# A nanobody against nitric oxide dioxygenase, one mutant at a time

An aspartate on a helix of *Reichenbachiella* nitric oxide dioxygenase offers a binder both a negative charge and a place to hydrogen-bond. Here we compare nanobody mutants at the mostly helical site around it. All structures and changes in binding are a computer model's predictions, not laboratory observations.

Target sequence: MTNTVAITPYNKKLVRATFWMVEPKADEAAEIFYTKLFEMSPELRPLFKGNMRDQGKRMMEMLSTVVKGLNTLDVLAPLVRSMGRRHVNYGIKTEHYNMAAAALMYSLKEELQENWNEEVESAWLEVYQTVSDIMQSA

Starting nanobody: QLQLVESGGGLVQAGGSMRLSCAASGSAYVLRSGWHRQAPGKQRELVAAIGRVTTTYDDSVKGRFTISRDNTKNTVYLQMNSLKVEDTAVYYCARQAISNYKPTTYWGQGTQVTVSS

Computed backbone of the complex, before any changes:
Amino acid sequence: MTNTVAITPYNKKLVRATFWMVEPKADEAAEIFYTKLFEMSPELRPLFKGNMRDQGKRMMEMLSTVVKGLNTLDVLAPLVRSMGRRHVNYGIKTEHYNMAAAALMYSLKEELQENWNEEVESAWLEVYQTVSDIMQSA
Amino acid sequence: QLQLVESGGGLVQAGGSMRLSCAASGSAYVLRSGWHRQAPGKQRELVAAIGRVTTTYDDSVKGRFTISRDNTKNTVYLQMNSLKVEDTAVYYCARQAISNYKPTTYWGQGTQVTVSS
Repeated sequence: MTNTVAITPYNKKLVRATFWMVEPKADEAAEIFYTKLFEMSPELRPLFKGNMRDQGKRMMEMLSTVVKGLNTLDVLAPLVRSMGRRHVNYGIKTEHYNMAAAALMYSLKEELQENWNEEVESAWLEVYQTVSDIMQSA
Repeated sequence: QLQLVESGGGLVQAGGSMRLSCAASGSAYVLRSGWHRQAPGKQRELVAAIGRVTTTYDDSVKGRFTISRDNTKNTVYLQMNSLKVEDTAVYYCARQAISNYKPTTYWGQGTQVTVSS
């Protein structure tokens, strides 16, 4: 039996509030994310075929779905596991999820400026790791 | 920024049990935690890892070892049952975290586990 670790109501609130600030600039946030990710992990670039602007929009749509569904992650879990299975097929490993976590934190820091702090970062990491673990359980 | 201290190792007879603990101090957001071991003359190998919803075990320890955690004490445990002489090794805990927007792995100094026949 896995130990279920719930995201705190306070952290859900922080993530929703700060995502609301980022959402109008979603294309920029995605661009920063992928730039940083490929900087850390150039070997990932060939796995992303096609238009990176469209990839960025899909990533931000998924993030929006997760953030809006934070109270119902169990309902979202099949979708999240399906994404995880696709990543395994592309050869994505745990290290890449860790790099993506760091790239996401960097992108959010750049977008949120003075609204970014340790408390906000911790909240986003809690959410990300919950989702990432579900993806990796596929 | 993160310091890891293992405890609980020692000498045990084959078939016995032992529980290792890994307490962390300092600040960093931990992504995954794990235990590795290194037997004499061998490379360090992953034994078990724990994320928020997943656990992973090396095939050689499945069914005998259990990784768990207590987030209130910032401590990760490895319960080792049905120990074999082959489990003799220095056991290291590890925490994968983000530091300065980079993934970083922190290691403990290790604790000796010796299984006698």

Numbering runs sequentially along each chain rather than following an antibody scheme, and the aspartate is target D133. The nanobody reaches the site with its CDR1, CDR2 and CDR3 loops. Each mutant is built on and compared with the working design, meaning the best so far.

## R52L and Y101R

What happens when CDR2 and CDR3 change together? Binder R52 forms a salt bridge with target E126 and a hydrogen bond with T130. Binder Y101 lies against target M105, Y106 and K109 and hydrogen-bonds to W116.

The mutant is far inferior by the score and cannot be placed reliably. Leucine cannot make arginine's polar contacts, and target K109 may repel the new arginine, but either mutation could be responsible.

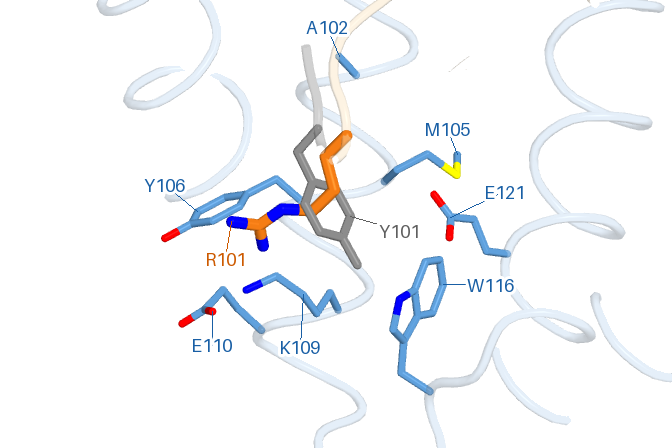
Y101R laid onto the earlier pose, with the old side chain gray, the new one orange and target residues, including M105, K109 and W116, blue. The close-ups each come from a single predicted structure, whose polar contacts are dashed; the text goes by what most predictions agree on, which may be fewer bonds.

## I98V

Does a single carbon matter in CDR3? Binder I98 touches target A101 and A102, and valine is its slightly shorter relative.

The score is essentially unchanged, so the start remains the working design. Valine reaches the same alanines, suggesting that the extra carbon adds little.

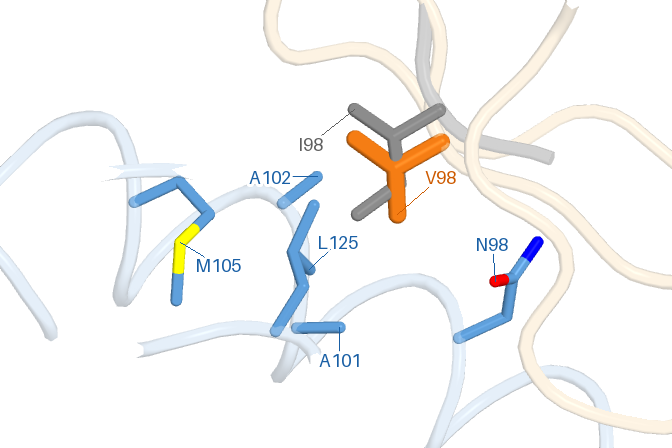
I98V beside target A101 and A102.

## Y29F and I98V

What if that valine comes with the removal of a hydroxyl in CDR1? Binder Y29 rests on target L125 and hydrogen-bonds to the E126 backbone, while binder I98 meets the alanines.

The modelled interface improves greatly, and both mutations enter the working design. F29 contacts target L125, E126 and Q129, and V98 meets target N98 and A102. Binder V30 replaces L31 as backbone partner to target Q129. Since I98V alone was neutral, Y29F probably drives the gain, though the two may cooperate.

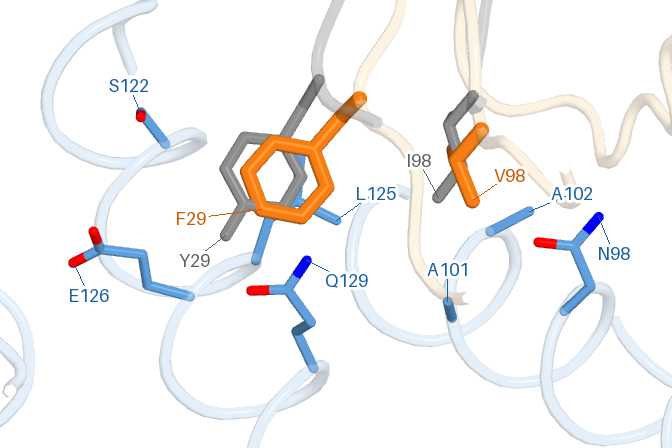
Y29F and I98V with target N98, A102, L125, E126 and Q129.

## R52F

How does a ring compare with arginine in CDR2? Binder R52 now hydrogen-bonds to target Q129, T130 and the V5 backbone, besides pairing with E126.

By the score, phenylalanine is far inferior, and no dependable pose emerges. Its side chain has neither charge nor hydrogen-bond donors, a likely handicap in this polar patch.

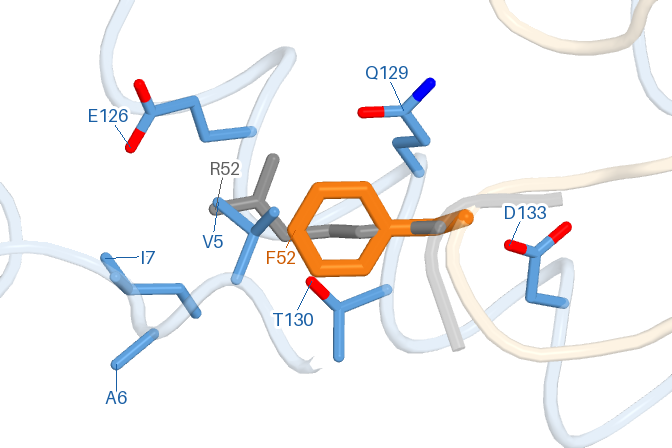
R52F among target V5, E126, Q129 and T130.

## R32Y

What does tyrosine do opposite the aspartate? Binder R32, in CDR1, forms a salt bridge with target D133 and touches Q136.

The modelled interface deteriorates sharply, leaving the nanobody's position uncertain. Losing the positive partner for D133 is a plausible cause.

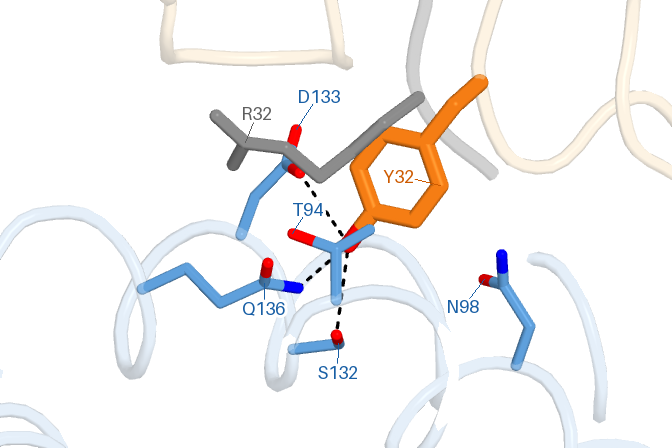
R32Y near target D133 and Q136.

## L31D and R32H

How does CDR1 respond to aspartate and histidine side by side? Binder L31 lies against target N98, Y128 and Q129, and its neighbour R32 pairs with target D133.

This mutant is far inferior by the score, with no trustworthy placement. Aspartate puts charge where a nonpolar side chain sat, and histidine is short and mostly neutral. Either could hurt.

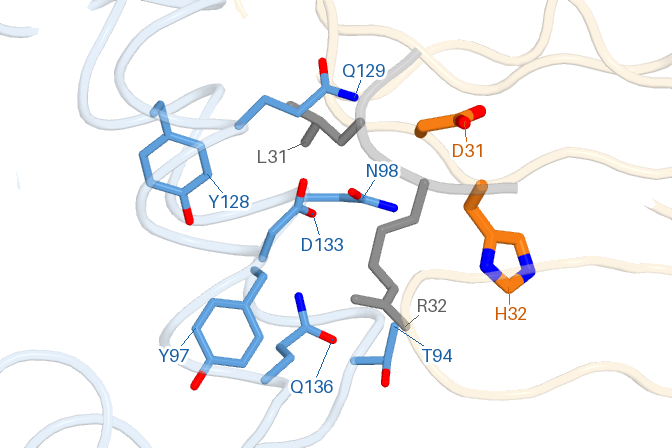
L31D and R32H with target N98, Y128, Q129 and D133.

## A97L

What does more bulk do at binder A97? This CDR3 alanine hydrogen-bonds to target N98 through its backbone.

The modelled interface deteriorates, so alanine stays. Leucine finds no lasting contact with the target, and the backbone bond disappears. Other contacts come and go, suggesting that the larger side chain shifts the loops without adding a hold of its own.

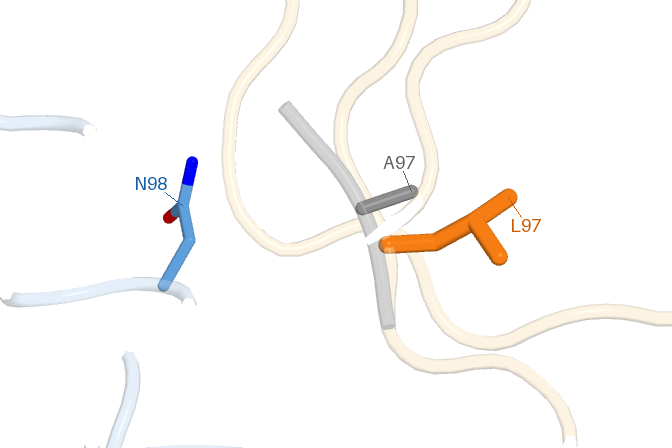
A97L beside target N98.

## Q96D

How does a shorter, acidic side chain fare next door? Binder Q96 touches target T94 in the working design.

Q96D is superior by the score and is carried forward. The aspartate sits against target N98 and hydrogen-bonds to it, while binder A97 gives up its backbone bond there. Binder L31 regains its backbone bond to target Q129. A short hydrogen-bond acceptor seems well matched to the N98 amide.

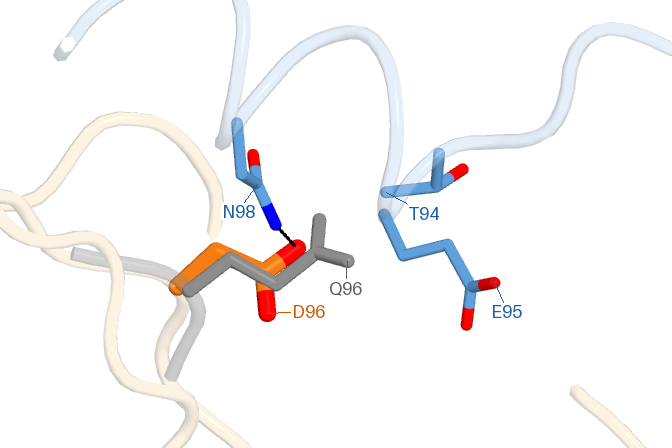
Q96D with target T94, E95 and N98.

## F29Y

What happens if the hydroxyl returns on its own? Binder F29 lies across target L125, E126 and Q129.

Tyrosine is inferior by the score, and F29 stays. The ring now meets target S122 and L125, leaving E126 and Q129. With this mutation isolated, the likely reading is that the hydroxyl moves the ring to a less useful position.

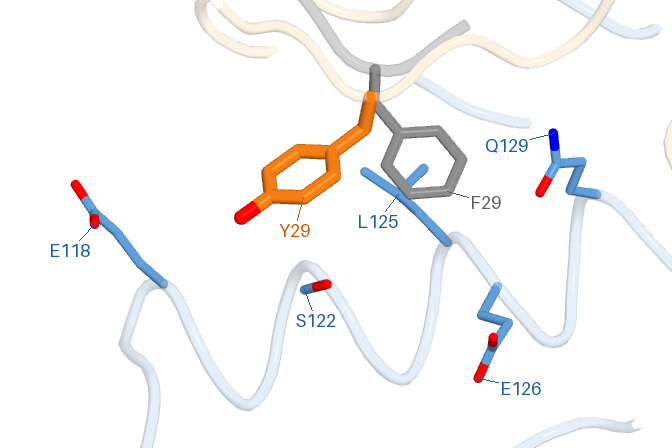
F29Y near target S122, L125, E126 and Q129.

## P103A

What follows from exchanging a CDR3 proline for alanine? Binder P103 touches target M40, N98 and M99.

The modelled interface improves, and A103 joins the working design. Alanine keeps target N98 and M99 but lets go of M40, while binder V98 now reaches target L125. Removing proline's backbone constraint may let the loop settle more comfortably.

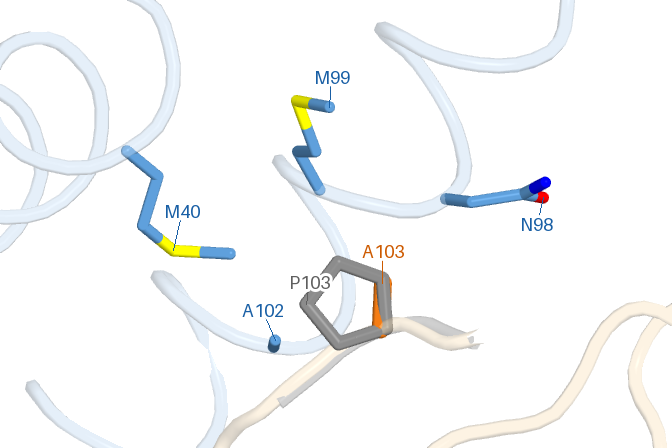
P103A with target M40, N98 and M99.

## T55K and Y101D

What do new charges in CDR2 and CDR3 bring? Binder T55 has no persistent target contact, whereas Y101 leans on target M105, Y106 and K109 and hydrogen-bonds to W116.

The pair is inferior by the score. K55 also finds no regular partner. D101 still touches target M105 and Y106 and forms a salt bridge with K109, but loses the W116 bond. The new charge pair may not make up for the tyrosine, although a cost from T55K cannot be excluded.

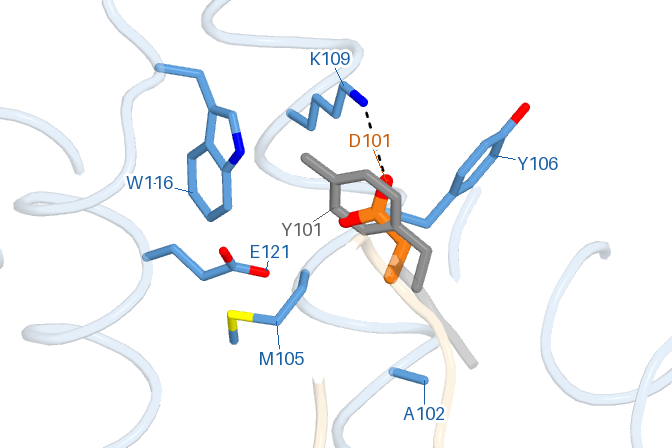
Y101D among target M105, Y106, K109 and W116.

## L31D

How does L31D behave with R32 left intact? The binder's leucine now contacts target N98, A101 and Q129, and its backbone bonds to Q129.

The modelled interface deteriorates severely. Aspartate touches only target Q129, and binder V30 and D96 lose their hydrogen bonds to the target. Putting a charge in leucine's place probably costs both nonpolar contact and favourable interactions with water.

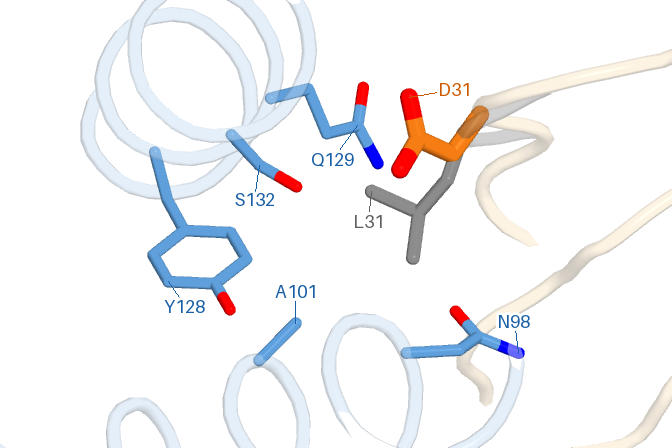
L31D beside target N98, A101 and Q129.

## F29V

Is a small hydrophobic residue equivalent to a ring? Valine replaces binder F29, which spans target L125, E126 and Q129.

The score rates this mutant far inferior. Valine reaches only L125, and binder L31 loses its backbone bond to target Q129. The position appears to need breadth as well as nonpolar character.

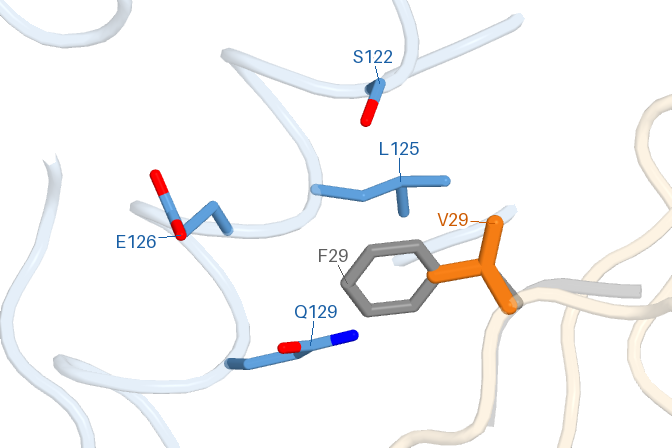
F29V with target L125, E126 and Q129.

## L31S and T54K

What about serine in CDR1 with lysine in CDR2? Binder L31 sits against target N98, A101 and Q129. Binder T54 hydrogen-bonds to target D133 through both side chain and backbone, and touches S137.

A large deterioration of the modelled interface follows, and the pose is unresolved. Serine offers less nonpolar surface and lysine lacks threonine's hydroxyl, but their effects cannot be separated.

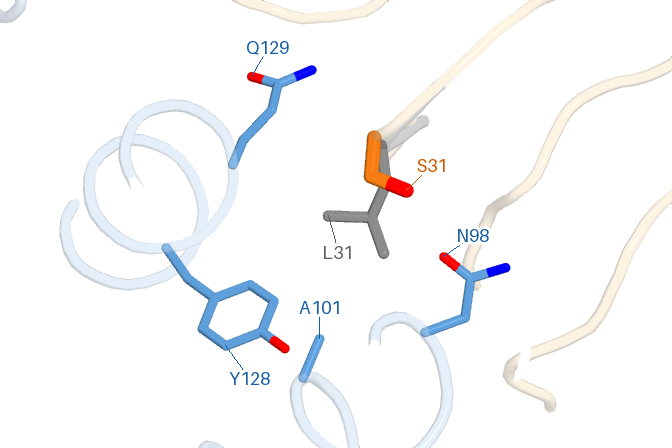
L31S laid onto the earlier pose, near target N98, A101, Y128 and Q129.

## F29R

How does a long, charged side chain compare with binder F29? Arginine takes over from the ring that covers target L125, E126 and Q129.

F29R is inferior by the score. Arginine keeps target L125 and hydrogen-bonds to S122, but leaves E126 and Q129, while CDR2 loses some contact with target T4 and V5. As with tyrosine, reaching S122 seems a poor trade.

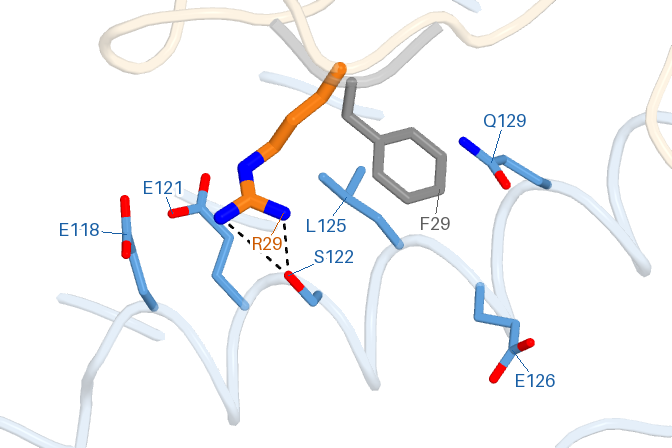
F29R near target S122, L125, E126 and Q129.

## R52F with D96 and A103 in place

Does the altered CDR3 change the response to R52F? Binder R52 still pairs with target E126 and hydrogen-bonds to Q129, T130 and the V5 backbone.

Again the modelled interface deteriorates greatly, though this time there is a pose to inspect. Phenylalanine touches target A6, Q129 and T130 and keeps the backbone bond to D133. The salt bridge and side-chain hydrogen bonds are gone, which probably explains the drop.

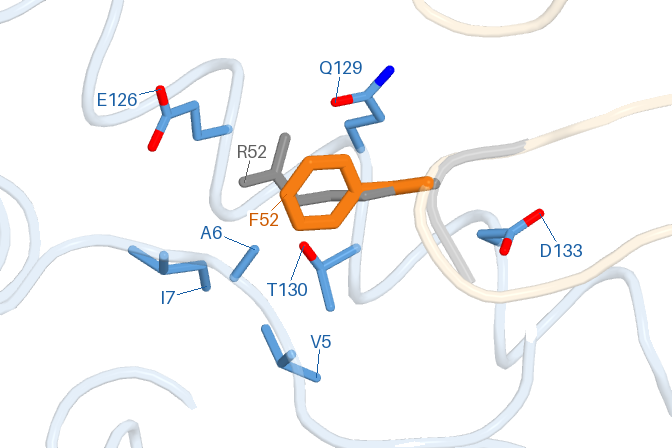
R52F among target A6, E126, Q129, T130 and D133.

## The design with Y29F, Q96D, I98V and P103A

The best design overall carries these four mutations. It is far superior to the start by the score, and its interface is predicted with confidence.

Final nanobody: QLQLVESGGGLVQAGGSMRLSCAASGSAFVLRSGWHRQAPGKQRELVAAIGRVTTTYDDSVKGRFTISRDNTKNTVYLQMNSLKVEDTAVYYCARDAVSNYKATTYWGQGTQVTVSS

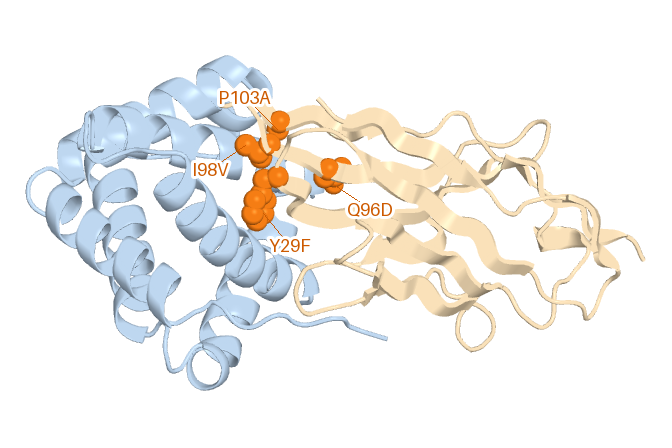
The whole final complex, with the target pale blue, the binder pale orange and side chains that differ from the start as orange spheres.

## What this target wants from a binder

The predictions favor a polar hold on the target helix bearing E126, Q129, T130 and D133. Binder R52 pairs with E126 and R32 with D133, and the tested replacements for either fare badly. Binder T54 also bonds to D133, though it is never varied alone.

Beside these, the predictions favor nonpolar side chains in CDR1: phenylalanine at binder position 29 over target L125, E126 and Q129, and leucine at 31. In CDR3 they favor aspartate at 96 to bond with target N98, and alanine at 97 and 103. Valine and isoleucine look comparable at 98, and binder Y101 is retained against target M105, Y106 and W116, on evidence from paired mutations only.

For predicted binding, avoid removing either arginine, making position 29 smaller or more polar, putting an acid at 31, or adding bulk at 97.